A minibinder against the ATP-binding region ATPase domain protein, mutation by mutation

The target is the ATP-binding region ATPase domain protein from Actinomycetes. All structures and outcomes below are computed: they reflect how good an interface is predicted to be, and no experiment stands behind them.

Target sequence: MTTLQNEAGRSASRRCADEAQTLLPLRWPEKPAFDWSTSLLANEAAGPNARVRTRTWLTIGHWHGNVDIAARVTDKLVDNAVKHGKISAPARIPLRMAVIPETHELMIEVDDASPDFPGFNEVAKQSGEVRGTPTGLWWVAHYRGRLSWDVKSVDGETVGKTVQAILPVT
Starting binder, an 82-residue minibinder and the first reference: MIDYRKFFKELENSPNGKNLPKLLDDVAKIFEDPDITWYKNPKIYKKHYEEQKKIYIKYMGDKDEEKIDKLFEIMIEFAFGD

Predicted structure:
């Protein structure tokens, strides 16, 4: 245990979060080693589009992790936004990535218009035993990543959510 | 099979490598087709592939055309295979 906040300050409210491996999204790095952002038309081709572009951009960005895995995870994050995020073309899905300079991990964020994430705890703790999850986001935990989310607010109004995945280099 | 990382590293290090980000921005516009069947329709996707190829040749020259063709075969499998 760590500090004067050890046992008592362990945030006992996070029993589900402890089971899910994840909490709220981490902050965007101020000086990423690489970053890329875009917005995608929210149609059924958005995931495959994001997958191909992610592969290319992470390759020229020299990310040292498994670019194919990252591209497939990005596809699933975008697919989730299209299928469950209450957003459709001509609306656009923001997608952004950053390589964290201290750890070299890849941070991926996707926004949608749904302010909730039913089933998050189940999805976040899956490790490859899948019976057909609706979101496909079990891939994040399968690849030892960290899945998290928070409500997105603009000028005090809830407009949706941000889903964040952090992928290790190895 | 073409080595994807090696292909782009060679392009990046070539005399035209500084054009790569602009090339990718131009290619991205092709994926903005509002006809949502482009992804599922091989005829439309083949047209998009030819447009992408023209953009690659515009920025990189045509001496690598065969490598570009093989790259796009891999990209098509990646887009449709999963």
């Amino acid at each position: 245990m760590t500090t004067l906040q050890n046992e008592a300050g362990r945030s006992a409210s996070r029993r589900c979060a402890d089971e899910a491996q994840t909490l709220l999204p981490l902050r965007w790095p101020e000086k990423p080693a690489f970053d890329w952002s875009t917005s995608l038309l929210a149609n059924e081709a958005a995931g495959p589009n994001a997958r191909v572009r992610t592969r290319t951009w992470l390759t020229i960005g020299h990310w040292h992790g498994n670019v194919d895995i990252a591209a497939r995870v990005t596809d699933k994050l975008v697919d989730n936004a299209v299928k469950h995020g209450k957003i459709s073309a001509p609306a656009r899905i923001p997608l952004r990535m950053a390589v964290i300079p201290e750890t070299h991990e890849l941070m991926i964020e996707v926004d949608d218009a749904s302010p909730d994430f039913p089933g998050f705890n189940e999805v976040a703790k899956q490790s490859g035993e899948v019976r057909g999850t609706p979101t496909g986001l079990w891939w994040v935990a399968h690849y030892r990543g960290r899945l998290s989310w928070d409500v997105k607010s603009v000028d005090g109004e809830t407009v949706g959510k941000t889903v964040q995945a952090i992928l290790p280099v190895t | 099979m073409i080595d994807y990382r090696k292909f782009f590293k060679e392009l990046e290090n070539s005399p035209n490598g500084k054009n790569l980000p602009k090339l990718l921005d131009d290619v991205a516009k092709i994926f903005e087709d509002p006809d949502i069947t482009w992804y599922k329709n091989p005829k439309i996707y083949k047209k998009h592939y030819e447009e992408q190829k023209k953009i690659y040749i515009k920025y990189m020259g045509d001496k690598d055309e065969e490598k570009i063709d093989k790259l796009f075969e891999i990209m098509i499998e990646f887009a449709f295979g999963d």

1. The first candidate carried L24→F + K70→E. In the reference, L24 on binder helix 2 packed against the target's T56, W57 and I60, while K70 on helix 4 had no steady contact with the target. In this model, L24→F + K70→E appears to leave the binder much better at binding the target. F24 kept T56 and I60 but gave up W57. The pose shifted, so that binder E32 reached the target's L41 and N43 while Y4 lost its contacts with R55 and T56. A larger apolar ring beside I60 may have helped, though the two mutations were not tested apart. This candidate became the reference.

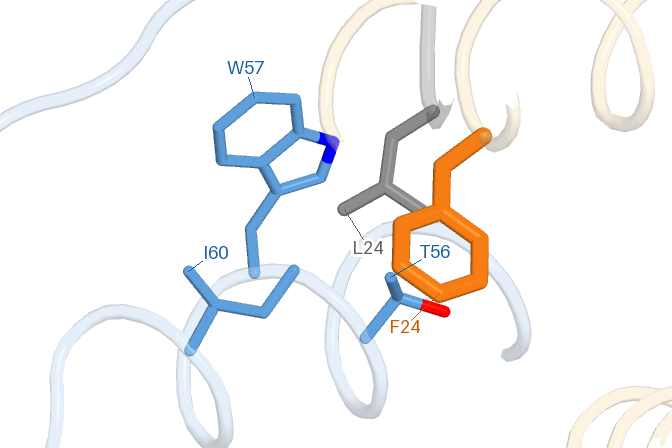
L24→F beside target residues T56, W57 and I60, with the old side chain in gray, the new one in orange and the target's residues in blue. These views use one predicted model apiece and draw its polar contacts as dashes; a bond that most other predictions lack is treated as absent in the text.

2. The next candidate carried A28→S + W38→K. A28, on helix 2, made a backbone H-bond to the target's N49 and packed on R53; W38, in a loop, had no steady contact. The predicted effect of A28→S + W38→K on binding was roughly neutral. S28 stayed against R53 but lost the bond to N49, and K38 still touched nothing steadily. Serine is almost as small as alanine, which may be why the swap was tolerated. The reference stayed as it was.

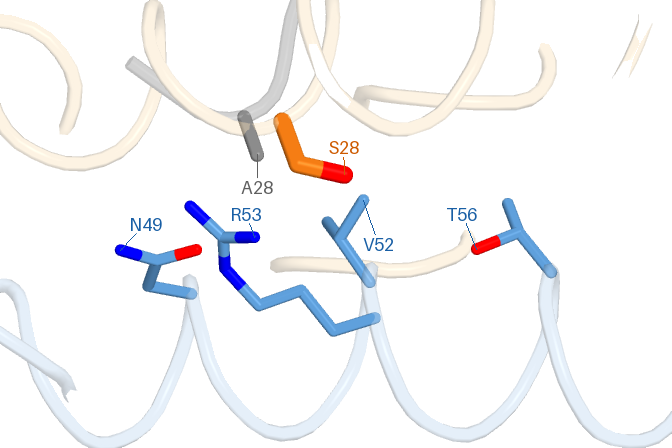
A28→S with target residues N49, V52, R53 and T56.

3. This candidate carried I36→T + A79→L. I36, in a loop, only grazed the target's A45. A79, on helix 4, packed on P48 and made a backbone H-bond to R51. Following I36→T + A79→L, the modelled binder–target complex showed severely impaired binding. T36 now packed on N43, E44 and A45, but L79 had exchanged P48 and R51 for V52. The pose shifted, and binder E32 lost both L41 and N43. Leucine may be too bulky where alanine sat close to the target, although the pair leaves this unproven. The reference was kept.

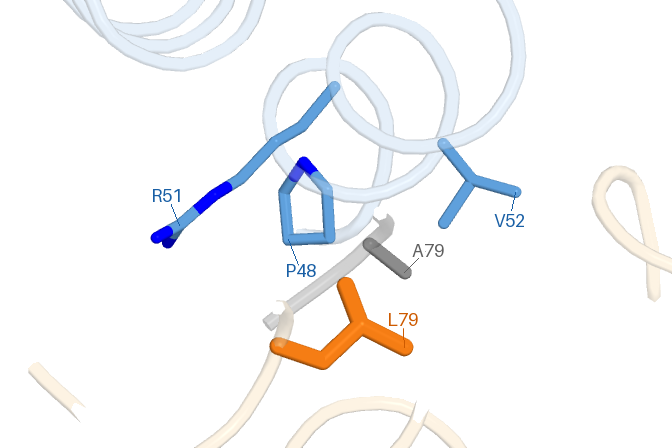
A79→L near target residues P48, R51 and V52, with the old binder laid onto the new pose.

4. Here the mutations were F31→M + F80→L. F31, on helix 2, packed on the target's N49 and V52; F80, on helix 4, packed on P48. The F31→M + F80→L candidate was predicted to bind the target far worse. M31 held both of its contacts and added a backbone H-bond to N49, whereas L80 lost P48 and merely grazed R51. The pose moved as well, costing binder E32 its backbone bond to N43. The loss of two aromatic rings may be to blame, but the share of each is unknown. The reference did not change.

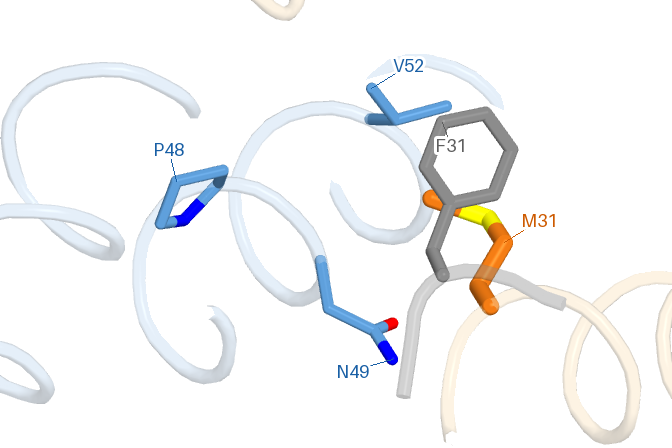
F31→M with target residues P48, N49 and V52.

5. The candidate carried D25→E + E32→S, both on helix 2. D25 grazed the target's R53. E32 packed on L41, made a backbone H-bond to N43 and formed a salt bridge with R92. In this model, D25→E + E32→S appears to leave the binder much worse at binding the target. E25 gained a salt bridge with R53 and contacts with W57, while S32 kept only an H-bond to N49. Serine has no charge with which to pair with R92, a plausible cause of the drop. The reference stood.

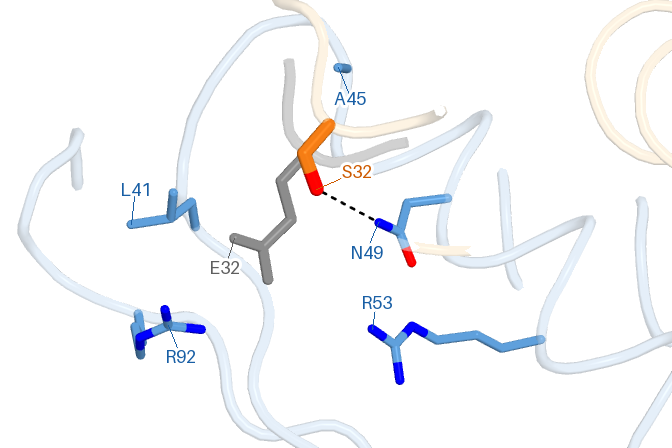
E32→S with target residues L41, A45, N49, R53 and R92.

6. Next came Y4→F + W38→F. Y4, on helix 1, packed on the target's T59, and W38 had no steady contact. The predicted effect of Y4→F + W38→F on binding was detrimental. F4 still packed on T59 and F38 still touched nothing steadily, so the contacts do not explain the result. The reference was retained.

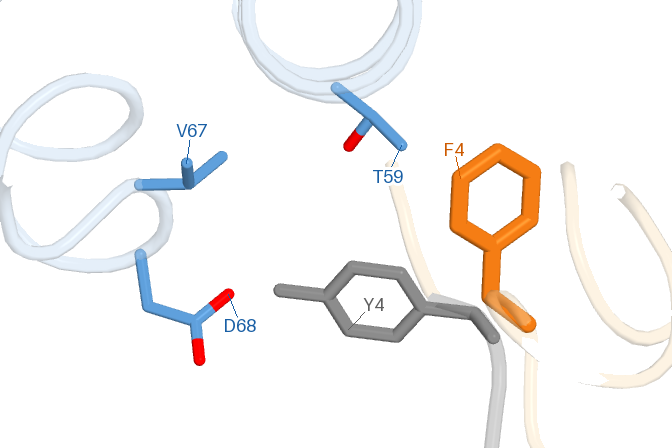
Y4→F with target residues T59, V67 and D68.

7. This candidate changed two neighbors on helix 4, A79→E + F80→W. A79 packed on the target's P48 and made a backbone H-bond to R51; F80 also packed on P48. Following A79→E + F80→W, the modelled binder–target complex showed severely impaired binding. E79 formed a salt bridge with R51, but W80 had no steady contact and neither residue touched P48 any longer. Binder F78 also lost V52. The new charge pair apparently did not make up for the lost packing. The reference remained.

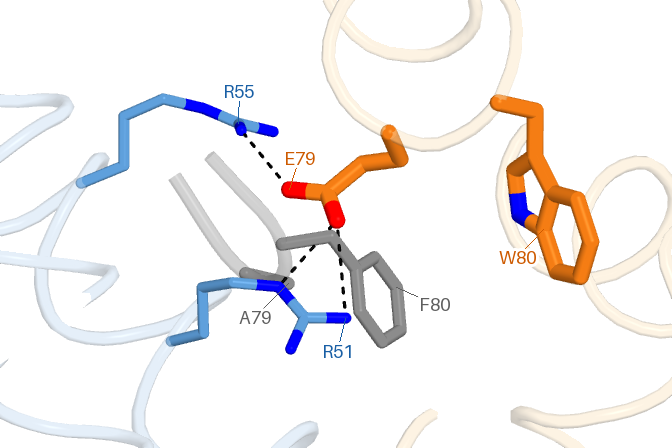
A79→E and F80→W near target residues R51 and R55, with the old binder laid onto the new pose.

8. The mutations here were K22→L + K29→E, both on helix 2, at positions where neither lysine had a steady contact with the target. The K22→L + K29→E candidate was predicted to bind the target better. L22 still touched nothing steadily, and E29 only grazed the target's R53. Nearby, binder D25 gained an H-bond and packing to W57, and F31 gained a backbone H-bond to N49. Replacing a positive charge with a negative one near an arginine may have helped, though K22→L cannot be ruled out as a contributor. This candidate became the new reference.

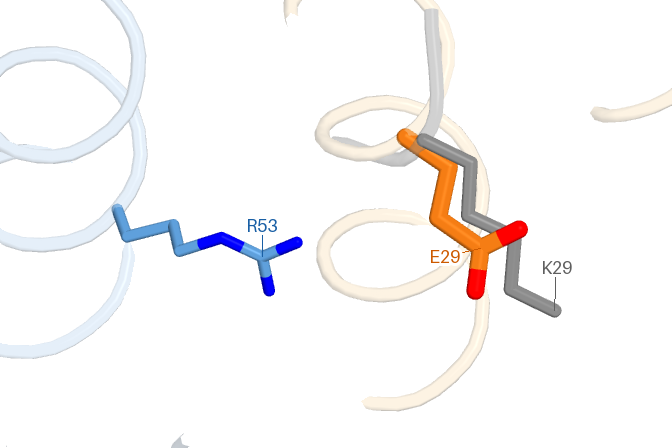
K29→E with target residue R53.

9. The candidate carried E32→K + F78→W. E32 packed on the target's L41, made a backbone H-bond to N43 and formed salt bridges with R53 and R92. F78, on helix 4, made backbone H-bonds to R51 and R55 and packed on V52, R55 and T56. In this model, E32→K + F78→W appears to leave the binder worse at binding the target. K32 kept the bond to N43 but placed its positive charge close to R92, while W78 lost R51 and V52. Repulsion between like charges is a likely contributor. The reference was unchanged.

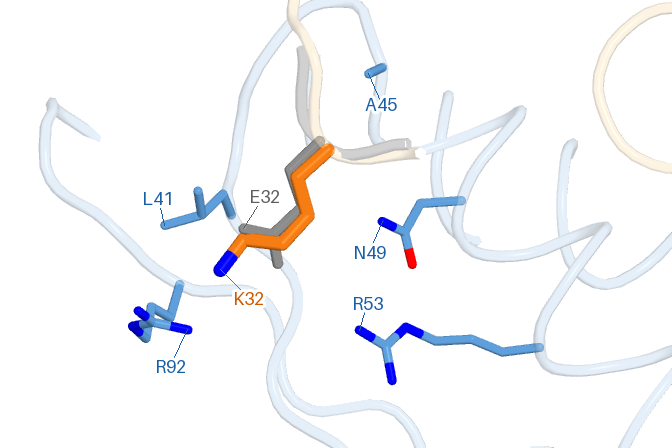
E32→K with target residues L41, A45, N49, R53 and R92.

10. This candidate carried D25→E + K54→E. D25 formed a salt bridge with the target's R53 and both H-bonded to and packed on W57; K54, on helix 3, had no steady contact. The predicted effect of D25→E + K54→E on binding was about neutral. E25 held the salt bridge but lost W57, and E54 touched nothing steadily. Keeping a negative charge by R53 may have been enough. The reference carried on.

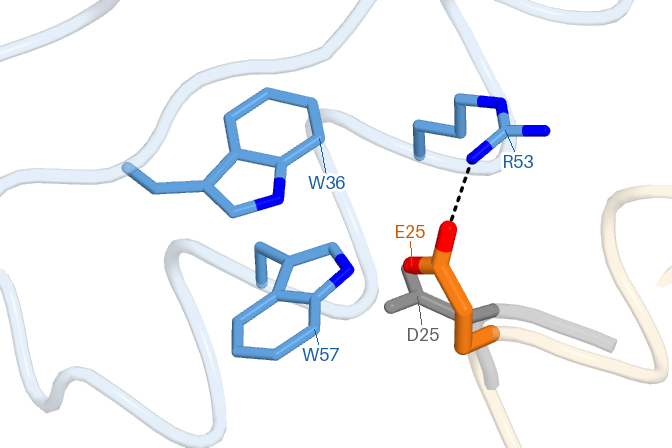
D25→E with target residues W36, R53 and W57.

11. Next was F8→T + F78→S. F8, on helix 1, packed on the target's T56 and T59; F78 made its backbone bonds to R51 and R55 and packed on V52, R55 and T56. Following F8→T + F78→S, the modelled binder–target complex showed impaired binding. T8 kept only T59. S78 gained an H-bond to R55 but lost its packing on T56. Two small polar side chains probably cover less apolar surface than two aromatic rings. The reference was kept.

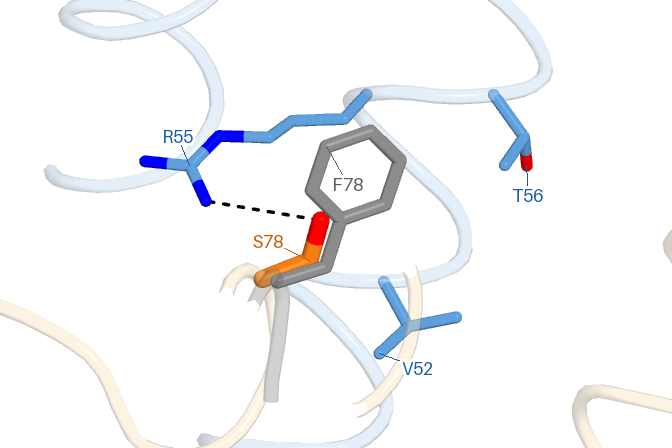
F78→S with target residues V52, R55 and T56.

12. The candidate carried A28→Q + M75→W. A28 made a backbone H-bond to the target's N49 and packed on R53; M75, on helix 4, packed on T56. The A28→Q + M75→W candidate was predicted to bind the target about as well. Q28 lost N49, stayed on R53 and H-bonded to T38. W75 packed on V52 and H-bonded to T56, while binder D25 lost W57. Gains and losses may simply have balanced. The reference stayed in place.

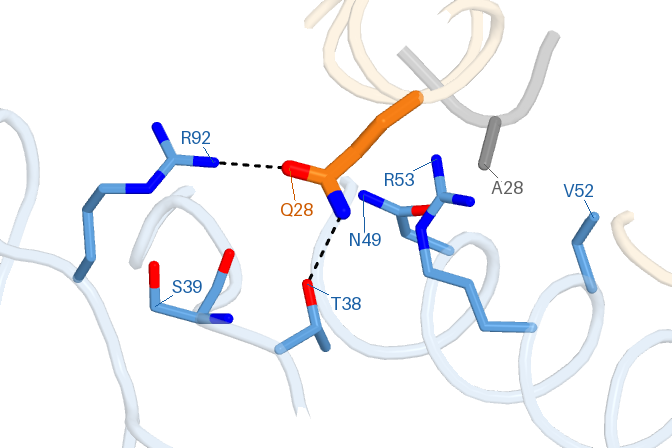
A28→Q with target residues T38, S39, N49, V52, R53 and R92.

13. Here the mutations were E12→R + D33→R. E12, on helix 1, grazed the target's I60 and H62; D33, in a loop, grazed A45. In this model, E12→R + D33→R appears to leave the binder much worse at binding the target. Both arginines still only grazed the surface, but binder A28 and F31 lost their backbone bonds to N49, and E32 lost its salt bridge with R53. Trading two negative charges for positive ones probably suits an arginine-rich site poorly. The reference was not replaced.

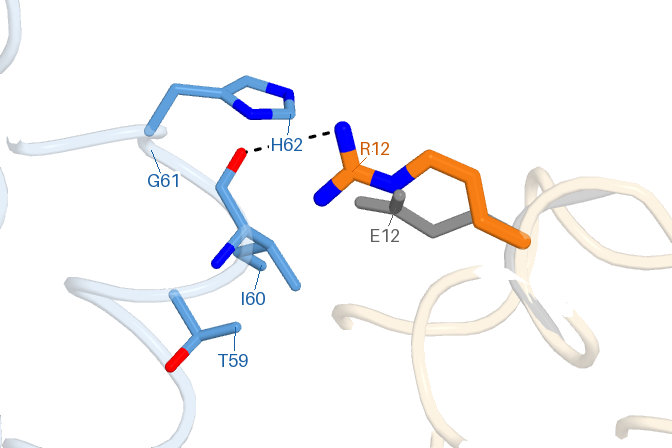
E12→R with target residues T59, I60, G61 and H62.

14. This candidate carried Y4→D + F8→M, both on helix 1. Y4 H-bonded to the target's D68, and F8 packed on T56 and T59. The predicted effect of Y4→D + F8→M on binding was close to neutral. D4 had no steady contact, while M8 kept both threonines. Methionine is also apolar, which may be why it could stand in for phenylalanine. The reference held.

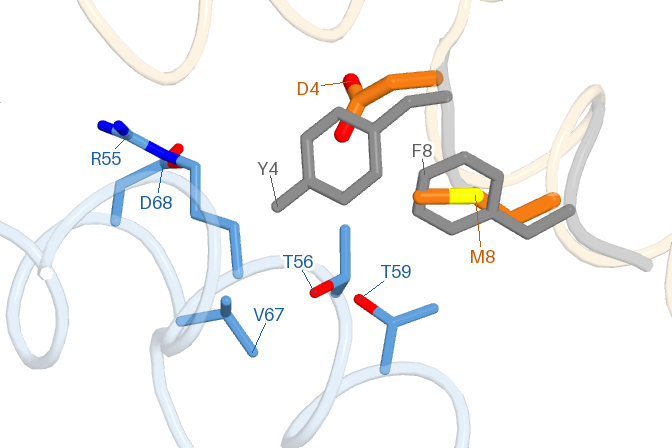
Y4→D and F8→M with target residues R55, T56, T59, V67 and D68.

15. The candidate carried A28→S + I36→K. A28 bonded through its backbone to the target's N49 and packed on R53; I36 packed on A45. Following A28→S + I36→K, the modelled binder–target complex showed impaired binding. S28 kept its contacts and added an H-bond to R53, but K36 lost A45, and binder D25 lost W57. A charged lysine is a poor substitute for an apolar side chain beside alanine, a likely but unisolated cause. The reference was untouched.

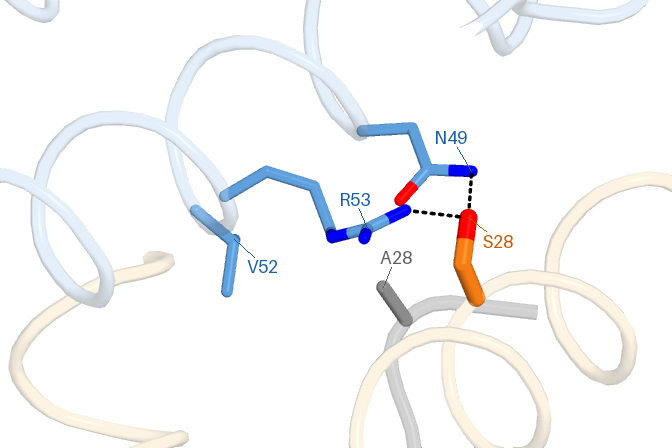
A28→S with target residues N49, V52 and R53.

16. This candidate carried F24→K + F78→S. F24 packed on the target's T56 and I60; F78 had the backbone bonds and packing described above. The F24→K + F78→S candidate was predicted to bind the target far worse. The binder settled into a different pose, in which K24 only grazed S37 and S78 packed on T59 alone. A charged lysine probably fits poorly beside apolar I60, though F78→S may share the blame. The reference again stayed.

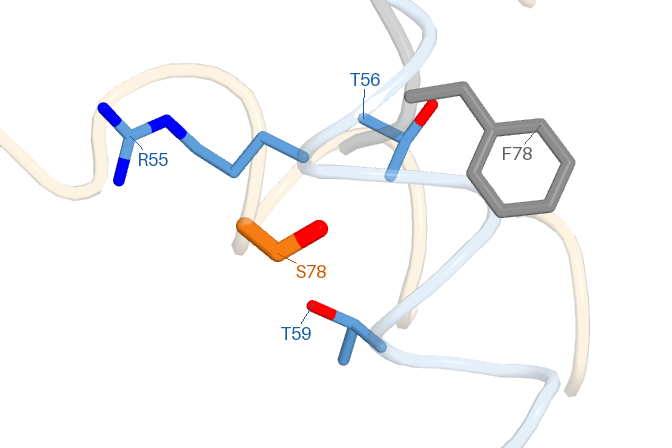
F78→S near target residues R55, T56 and T59, with the old binder laid onto the new pose.

The best design overall was therefore the candidate from trial 8, which carries K22→L, L24→F, K29→E and K70→E. It is predicted to bind far better than the starting binder.

Final binder: MIDYRKFFKELENSPNGKNLPLLFDDVAEIFEDPDITWYKNPKIYKKHYEEQKKIYIKYMGDKDEEKIDELFEIMIEFAFGD

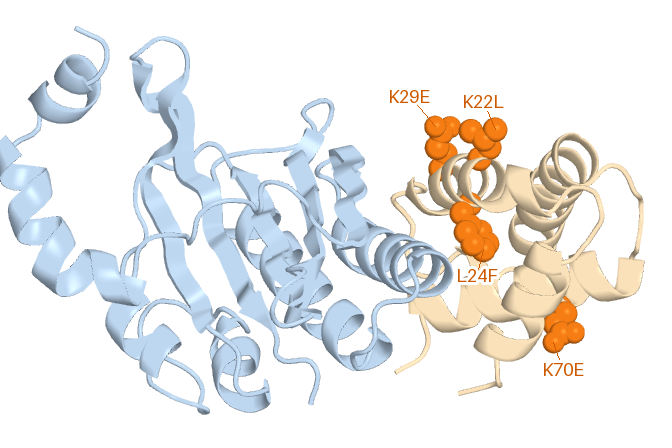
The whole final complex, with the target in pale blue, the binder in pale orange and the side chains that differ from the start as orange spheres.

What this target wants from a binder

The predictions favor an apolar face on the binder set against the target helix that carries V52, T56 and I60. Position 24 looks best as phenylalanine, and lysine there accompanied a collapse. Position 8 wants an apolar side chain: methionine was tolerated, while threonine came with a loss. Phenylalanine is the safest choice at 31, 78 and 80, since every replacement tried there belonged to a losing pair. Position 79, close to P48 and R51, seems to need something as small as alanine, and 36 is best left as isoleucine.

Around that face, the target's R51, R53, R55 and R92 favor negative charge. Glutamate at 32 appears important, aspartate or glutamate serves at 25, and glutamate at 29 came with a gain. New positive charges near these arginines are best avoided, as the trials at 12, 32 and 33 suggest.

Position 28 is more forgiving, accepting serine or glutamine in neutral pairs. Position 4 gives no clear rule. Because every candidate combined two mutations, these lessons are leads to test one at a time, not settled facts.